Shaping a nanobody against a DUF306 domain

A protein surface that mixes charged side chains with glycines and small hydrophobic residues poses two problems for a binder: burying a charge costs water contacts that must be repaid, and small side chains offer little to grip. The site on this DUF306 domain-containing protein, from an unclassified Terrabacter, posed both, across several strands and a loop at the chain's end.

Target sequence: MPDAVVPGELEGTWRSLDQGSAEVLYTFRPDGRFERAEVMMQSRSSGTFEFDIGTKGVVDVTGPTLTLTPQGGVQTLHDPDSPSGSYDGRPLDDLSKETYRWSREGENLVLVGRFGAVTYEPMTQEAPR

Starting nanobody sequence: QVQLVESGGGLVQAGGSLRLSCAASGFTFSDYYMGWYRQAPGKEREFVAAIDDDGGSTYYADSVKGRFTISRDNAKNTVYLQMNSLKPEDTAVYYCAVSFVGFSSSGRLVVYWGQGTQVTVSS

A model of the two together, with the target as the first chain:
């Protein structure tokens, strides 16, 4: 296990800003592990639509480049308009590497990837919300 | 065929202790976070405690820090919640919870829920 693979200014849990009905959470551990939650929720007359993806793996940080290597994931879909199409904990099939450029903007983290930039605020709480 | 079976609930006087257990089957236990939520009558379900897949990190709601201890035994596929210095405010149904990446306050990231076990703390 690499020592302090993740710089201190990247360690911890980060929550995306301004993503509409979606939210992305990252946790970067000092030992080079990452965890990510991607959650989407929509209120409907039939109930709450929810789609969640949990991903784990390793992260490498080289200068301004942050590379994620997913090693496993699960997805959960609760569709009130299609209960038979809903599922819990389905294995994630696409575990391709992801490359970002990272930077800090004030207290926030910015990740720039293939589809644009996302800004994350730090979560100061010890437990996930 | 995921099953989560909670046990250890009951009636206890304030200041007392209880130990909850949750025996799990139907998934690879050592790959998942395990946790506990609770729901008191008339209140929303709230996060209590969590432990990561290898037991290296534990997380607690502020209201239980210092009083509750979560642990796991991956050989027995079981997670535990030791509850000490119990208060009437701890009265709730306690649910075992499973997540791949961690837990939120609302329980949004929970993949599998237990049926719950009642804890009642009398003064």
């Amino acid at each position: 296990m690499p020592d302090a693979v993740v710089p201190g200014e990247l360690e911890g849990t980060w929550r995306s800003l301004d993503q509409g009905s979606a939210e992305v959470l990252y946790t970067f551990r000092p030992d080079g592990r990452f965890e990510r939650a991607e959650v989407m929720m929509q209120s409907r007359s039939s109930g709450t639509f929810e789609f969640d993806i949990g991903t784990k793996g390793v992260v490498d940080v080289t200068g301004p480049t942050l590379t994620l290597t997913p090693q496993g994931g699960v997805q959960t879909l609760h569709d009130p308009d299609s209960p038979s199409g809903s599922y819990d904990g389905r294995p994630l099939d696409d575990l391709s590497k992801e490359t970002y450029r990272w930077s800090r903007e004030g207290e926030n983290l910015v990740l720039v990837g293939r589809f644009g930039a996302v800004t994350y605020e730090p979560m100061t709480q010890e437990a996930p919300r | 065929q995921v099953q989560l079976v909670e046990s250890g609930g009951g009636l206890v006087q304030a200041g007392g202790s209880l130990r909850l257990s949750c025996a799990a089957s139907g998934f690879t236990f050592s790959d998942y976070y395990m946790g506990w939520y609770r729901q008191a009558p008339g209140k929303e379900r709230e996060f209590v405690a969590a432990i990561d897949d290898d037991g290296g990190s534990t997380y607690y709601a502020d209201s239980v820090k210092g009083r509750f201890t979560i642990s796991r035994d991956n050989a027995k596929n079981t997670v535990y919640l030791q509850m000490n210095s119990l208060k009437p405010e701890d009265t709730a149904v306690y649910y075992c919870a499973v997540s791949f990446v961690g837990f939120s306050s609302s329980g949004r990231l929970v993949v599998y829920w237990g049926q719950g076990t009642q804890v009642t703390v009398s003064s």

Every structure and effect described here came from computational prediction, not measurement. At the start, the nanobody's CDR3 lay across the strands, while CDR1 and CDR2 supplied mostly polar contacts. Each round was compared with the working design, the best found up to then.

Round 1 tried L109A in CDR3, where leucine rested against target A37. The predicted binding outcome, relative to the starting design, was a large loss. Alanine held no stable contact, and neighbouring binder R108 traded its bonds to target M40 and D52 for contacts with target E23 and M41. Leucine probably both filled space and positioned the arginine.

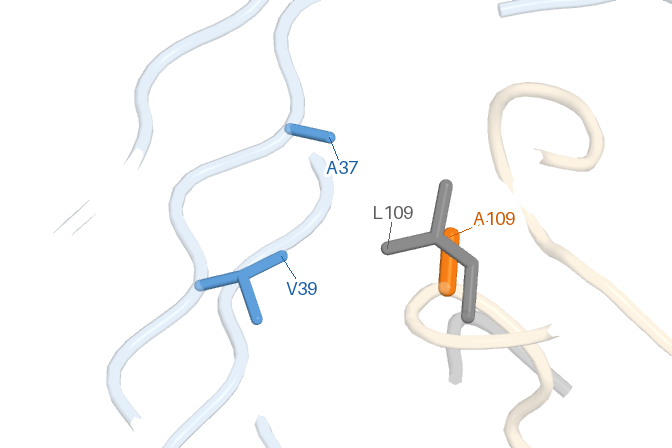
L109A is shown near target A37 and V39, with the old side chain gray, the new one orange and target residues blue. In every panel, a dashed line is a polar contact in that particular model; only those that persist from model to model count as bonds in the text.

Round 2 tried S105M at a CDR3 serine that only grazed target P128. The mutation left the predicted interaction essentially undisturbed, and it was not kept. Methionine settled against that proline and binder R108 reached target M41, but the added contact brought no evident benefit.

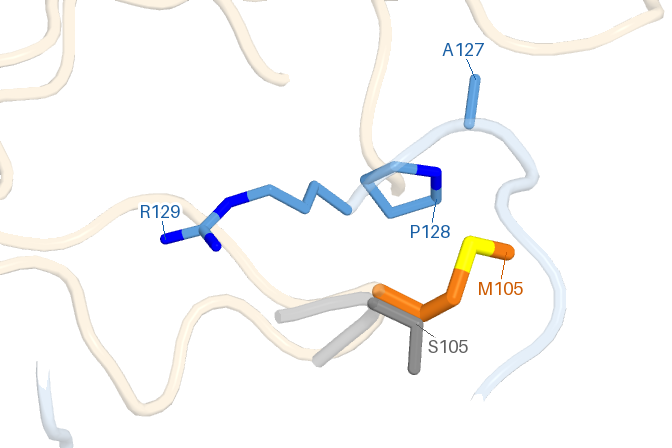
S105M is shown beside target A127, P128 and R129.

Round 3 tried D31Y in CDR1, where the backbone hydrogen-bonded to target K56. Predicted affinity went sharply down. Tyrosine lay against target K56 and V74, but the nanobody shifted, losing that hydrogen bond and another between binder S104 and target R129. Accommodating the ring apparently pulled other contacts apart.

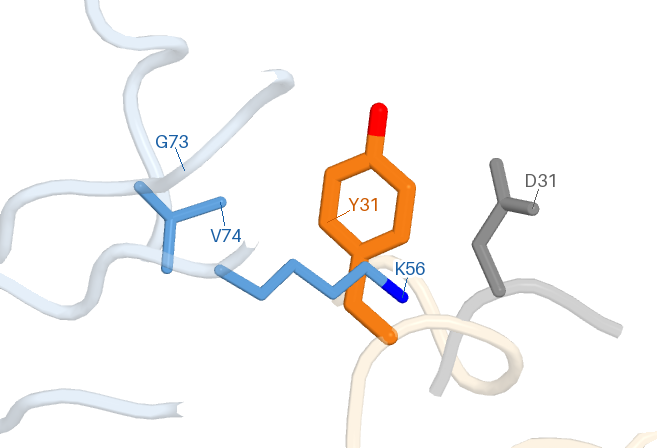
D31Y is shown with target K56, G73 and V74.

Round 4 tried D53L in CDR2, replacing an aspartate that formed a salt bridge with target K56. The variant was predicted to lose much of its affinity. It could not be placed reliably on the target, so its contacts were unknown, but leucine could offer the lysine no countercharge.

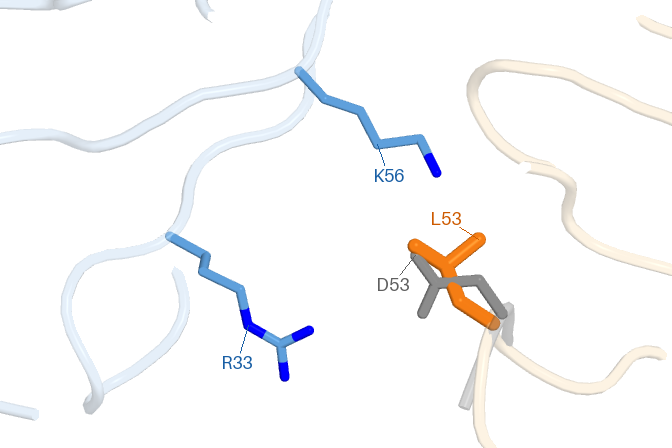
D53L is overlaid on the earlier design's pose, near target R33 and K56.

Round 5 tried Y112V at a CDR3 tyrosine that leaned on target D88. Against the working design, the computed binding outcome was a loss. Valine, probably too short, made no lasting contact. New salt bridges from binder D53 and D54 to target R33 did not compensate, and binder S104 lost its backbone bond to target R129.

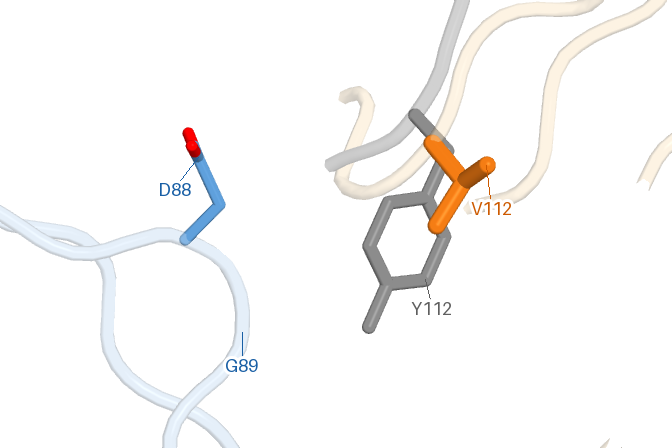
Y112V is shown beside target D88 and G89.

Round 6 tried V111P at the adjacent valine, which also touched target D88. The mutation severely undermined the modelled interaction, and no dependable binding arrangement emerged. Proline restricts the backbone and removes an amide hydrogen, so it may have distorted the base of CDR3.

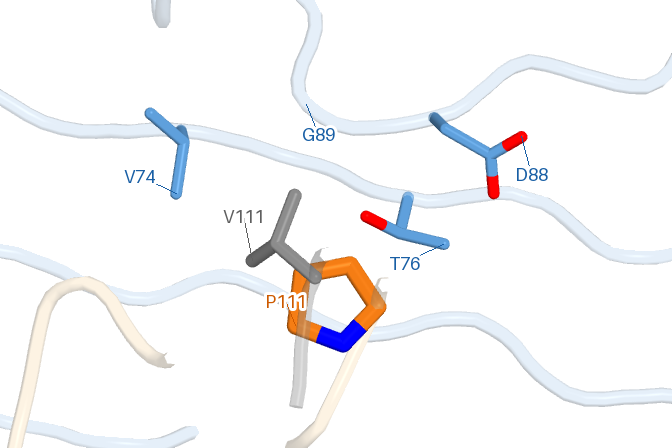
V111P is shown with target V74, T76, D88 and G89.

Round 7 tried G102E at a CDR3 glycine with no persistent target contact. Expected affinity dropped steeply, and the nanobody's placement became uncertain. Contacts did not explain this, though the loop may have needed glycine's flexibility or lacked room for a charged side chain.

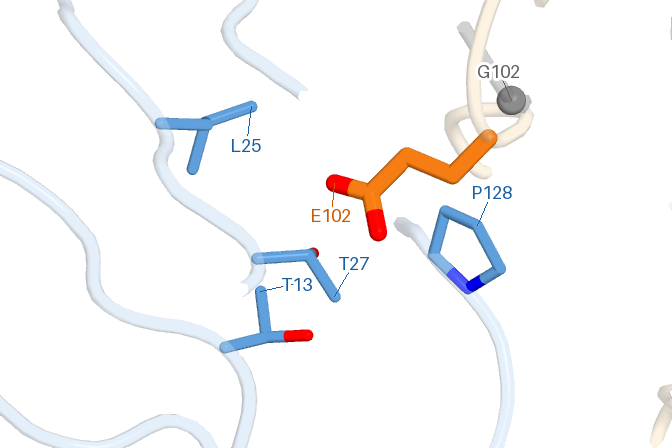
G102E is overlaid on the earlier design's pose, near target T13, L25, T27 and P128.

Round 8 tried D53Q, exchanging the binder aspartate paired with target K56 for a neutral amide. This variant was predicted to bind far more weakly. Glutamine only brushed target E35 and K56, the nanobody moved, and binder F100 lost its contacts with target G54 and T55 and its hydrogen bond to K56. Polarity alone seemed unable to replace the charge.

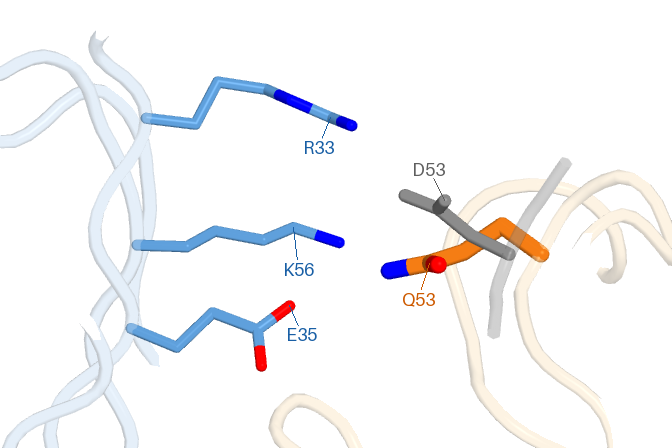
D53Q is shown with target R33, E35 and K56.

Round 9 tried F100I in CDR3. The phenylalanine covered target G54, T55, K56, G72, G73 and V74, and its backbone hydrogen-bonded to that lysine. The predicted result for binding was a large loss, with no trustworthy pose. Glycines leave a flat patch on a sheet, which branched isoleucine probably covered less well than a ring.

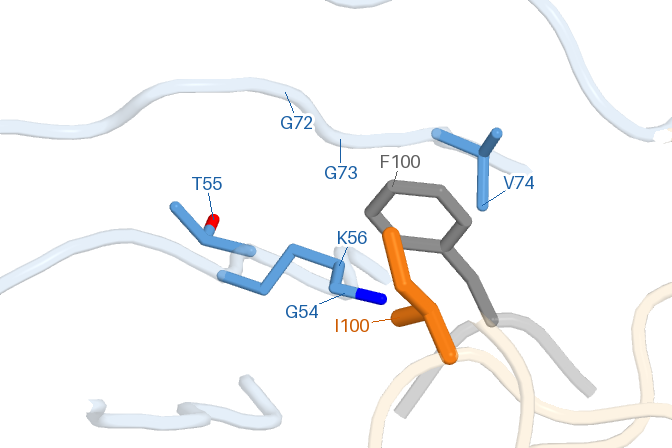
F100I is shown with target G54 to K56 and G72 to V74.

Round 10 tried F100R, replacing the same ring on that glycine-rich patch. With this mutation the computed interaction was greatly weakened, and again no placement was convincing. Flexible arginine likely matched the patch poorly and brought positive charge close to target K56.

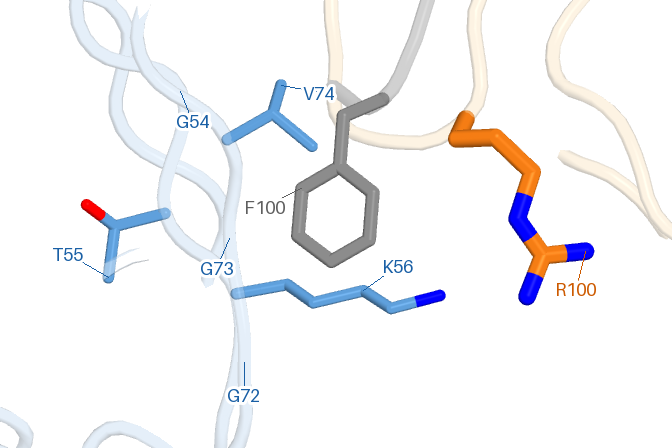
F100R is shown with target G54 to K56 and G72 to V74.

Round 11 tried D53W at the binder's salt bridge to target K56. Predicted affinity went down, though less than with leucine or glutamine. Tryptophan spread against target R29, E35 and K56, and this broad contact may have partly offset the missing charge. The starting sequence remained the working design.

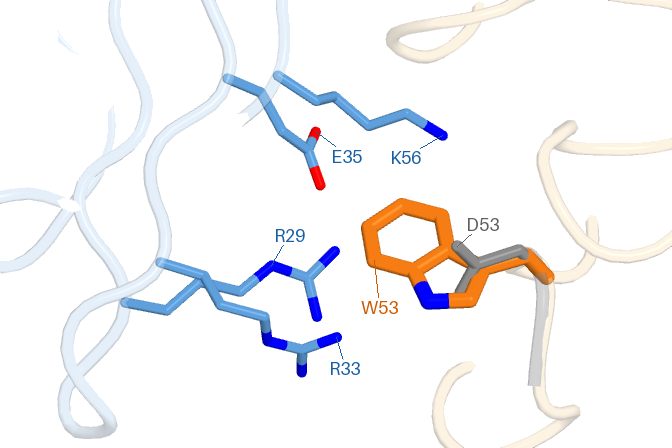
D53W is shown among target R29, R33, E35 and K56.

Round 12 tried F100Y, adding a hydroxyl to the ring over the target's glycine-rich patch. The variant was predicted to gain affinity and became the working design. Tyrosine kept all of phenylalanine's contacts, while binder S104 lost its backbone bond to target R129. The contacts did not explain the gain, although a ring with a polar edge may have suited a partly exposed position.

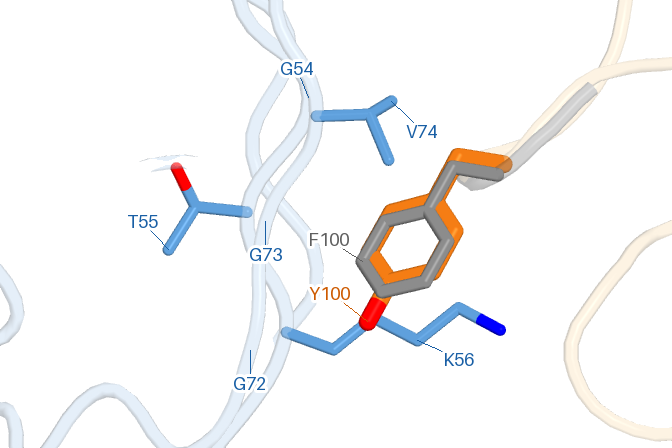
F100Y is shown with target G54 to K56 and G72 to V74.

Round 13 tried L109A on the F100Y background, where leucine only lightly touched target A37 and V39. Compared with this working design, the predicted binding outcome was a loss. Alanine made no consistent contact, and binder R108 again left its bonds with target M40 and D52 for target E23. The repetition supported the inference that leucine helped hold its neighbour in place.

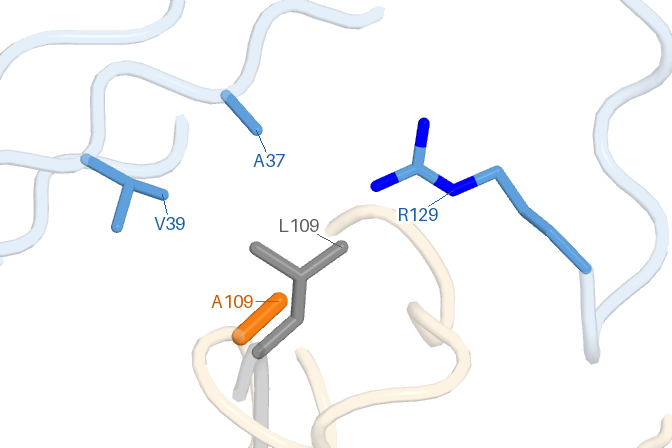
L109A is shown with target A37, V39 and R129.

Round 14 tried D31G at the CDR1 residue whose backbone bonded to target K56. Owing to the mutation, the modelled interaction weakened. The hydrogen bond survived, so the contacts gave no explanation. Glycine may have loosened CDR1, whereas tyrosine had perhaps been too bulky.

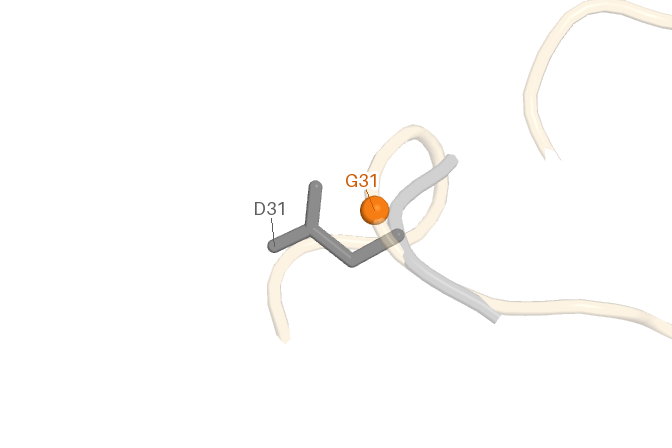
D31G is shown with no target residue close enough to draw.

Round 15 tried S104L at a CDR3 serine that now only skimmed target P128 and R129. Predicted affinity went sharply up, and F100Y/S104L became the working design. The leucine's backbone hydrogen-bonded to the backbone of target E126. Nearby, binder G102 gained a backbone bond to target E35 and binder F103 settled onto target T13 and L25, although binder Y100 lost touch with target G54. Since the new contacts came from backbone and neighbours, leucine probably acted by favoring a better-fitting loop shape.

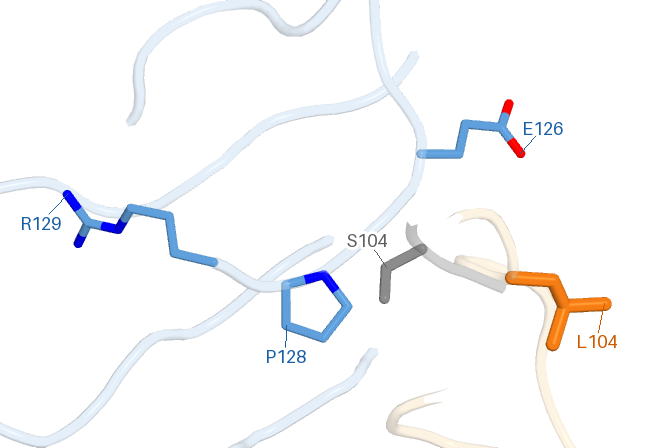
S104L is shown beside target E126, P128 and R129.

Round 16 tried V111Q at the CDR3 valine, now resting on target G89. The variant was expected to lose affinity and was set aside. Glutamine made only glancing contact with target V74, T76 and G89. Despite some new contacts elsewhere, binder V101 lost target E35, and binder R108 lost target M40 and P128. As with proline, the replacement may have removed support that strand-favoring valine gave the loop.

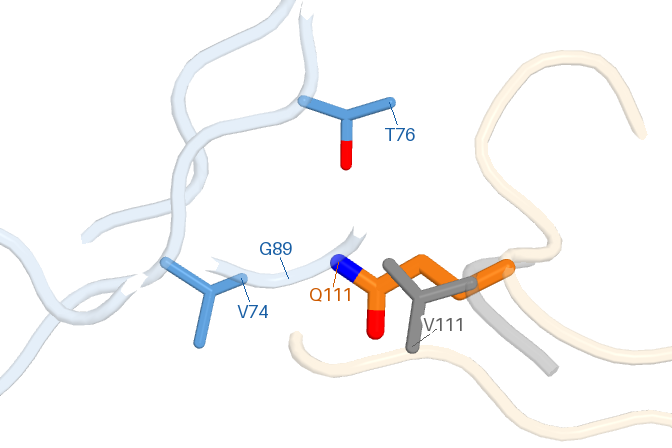
V111Q is shown with target V74, T76 and G89.

The best design overall was F100Y/S104L, predicted to bind far better than the start, with a confidently modelled interface.

Final sequence: QVQLVESGGGLVQAGGSLRLSCAASGFTFSDYYMGWYRQAPGKEREFVAAIDDDGGSTYYADSVKGRFTISRDNAKNTVYLQMNSLKPEDTAVYYCAVSYVGFLSSGRLVVYWGQGTQVTVSS

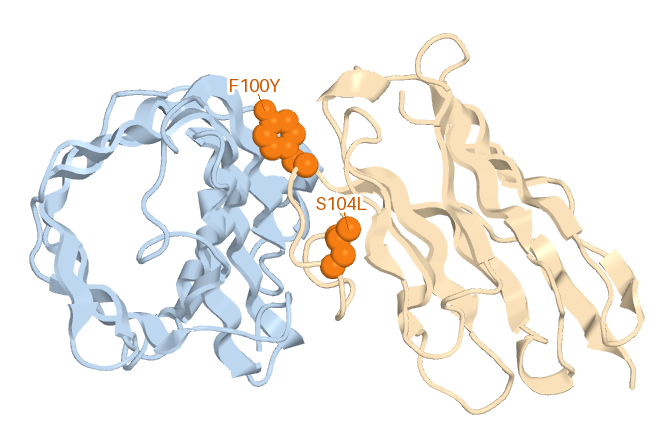
The final complex is shown with the target pale blue, the binder pale orange and the side chains of F100Y/S104L as orange spheres.

Taken together, the predictions favored an interface carried mainly by CDR3. Binder position 100 called for an aromatic ring over target K56 and G72 to V74, with tyrosine ahead of phenylalanine. Glycine at 102 and leucine at 104 suited a loop that spread binder F103 across the strands around target L25 and joined the backbone at 104 and 105 to target E126. Binder R108, never itself mutated, paired with target E50 and D52, apparently braced by hydrophobic leucine at 109. Valine at 111 and tyrosine at 112 did better than their tested replacements.

Outside CDR3, the predictions favored aspartate at binder 53 to pair with target K56, and aspartate at binder 31, whose backbone held the same lysine, while the untested binder Y33 hydrogen-bonded to target R29 and E35. They disfavored neutralizing binder position 53, removing the ring at 100, shortening 109 or 112, and placing glutamate at 102, proline or glutamine at 111, or tyrosine or glycine at 31. Extra contact alone, as with methionine at 105, was not enough to improve predicted binding.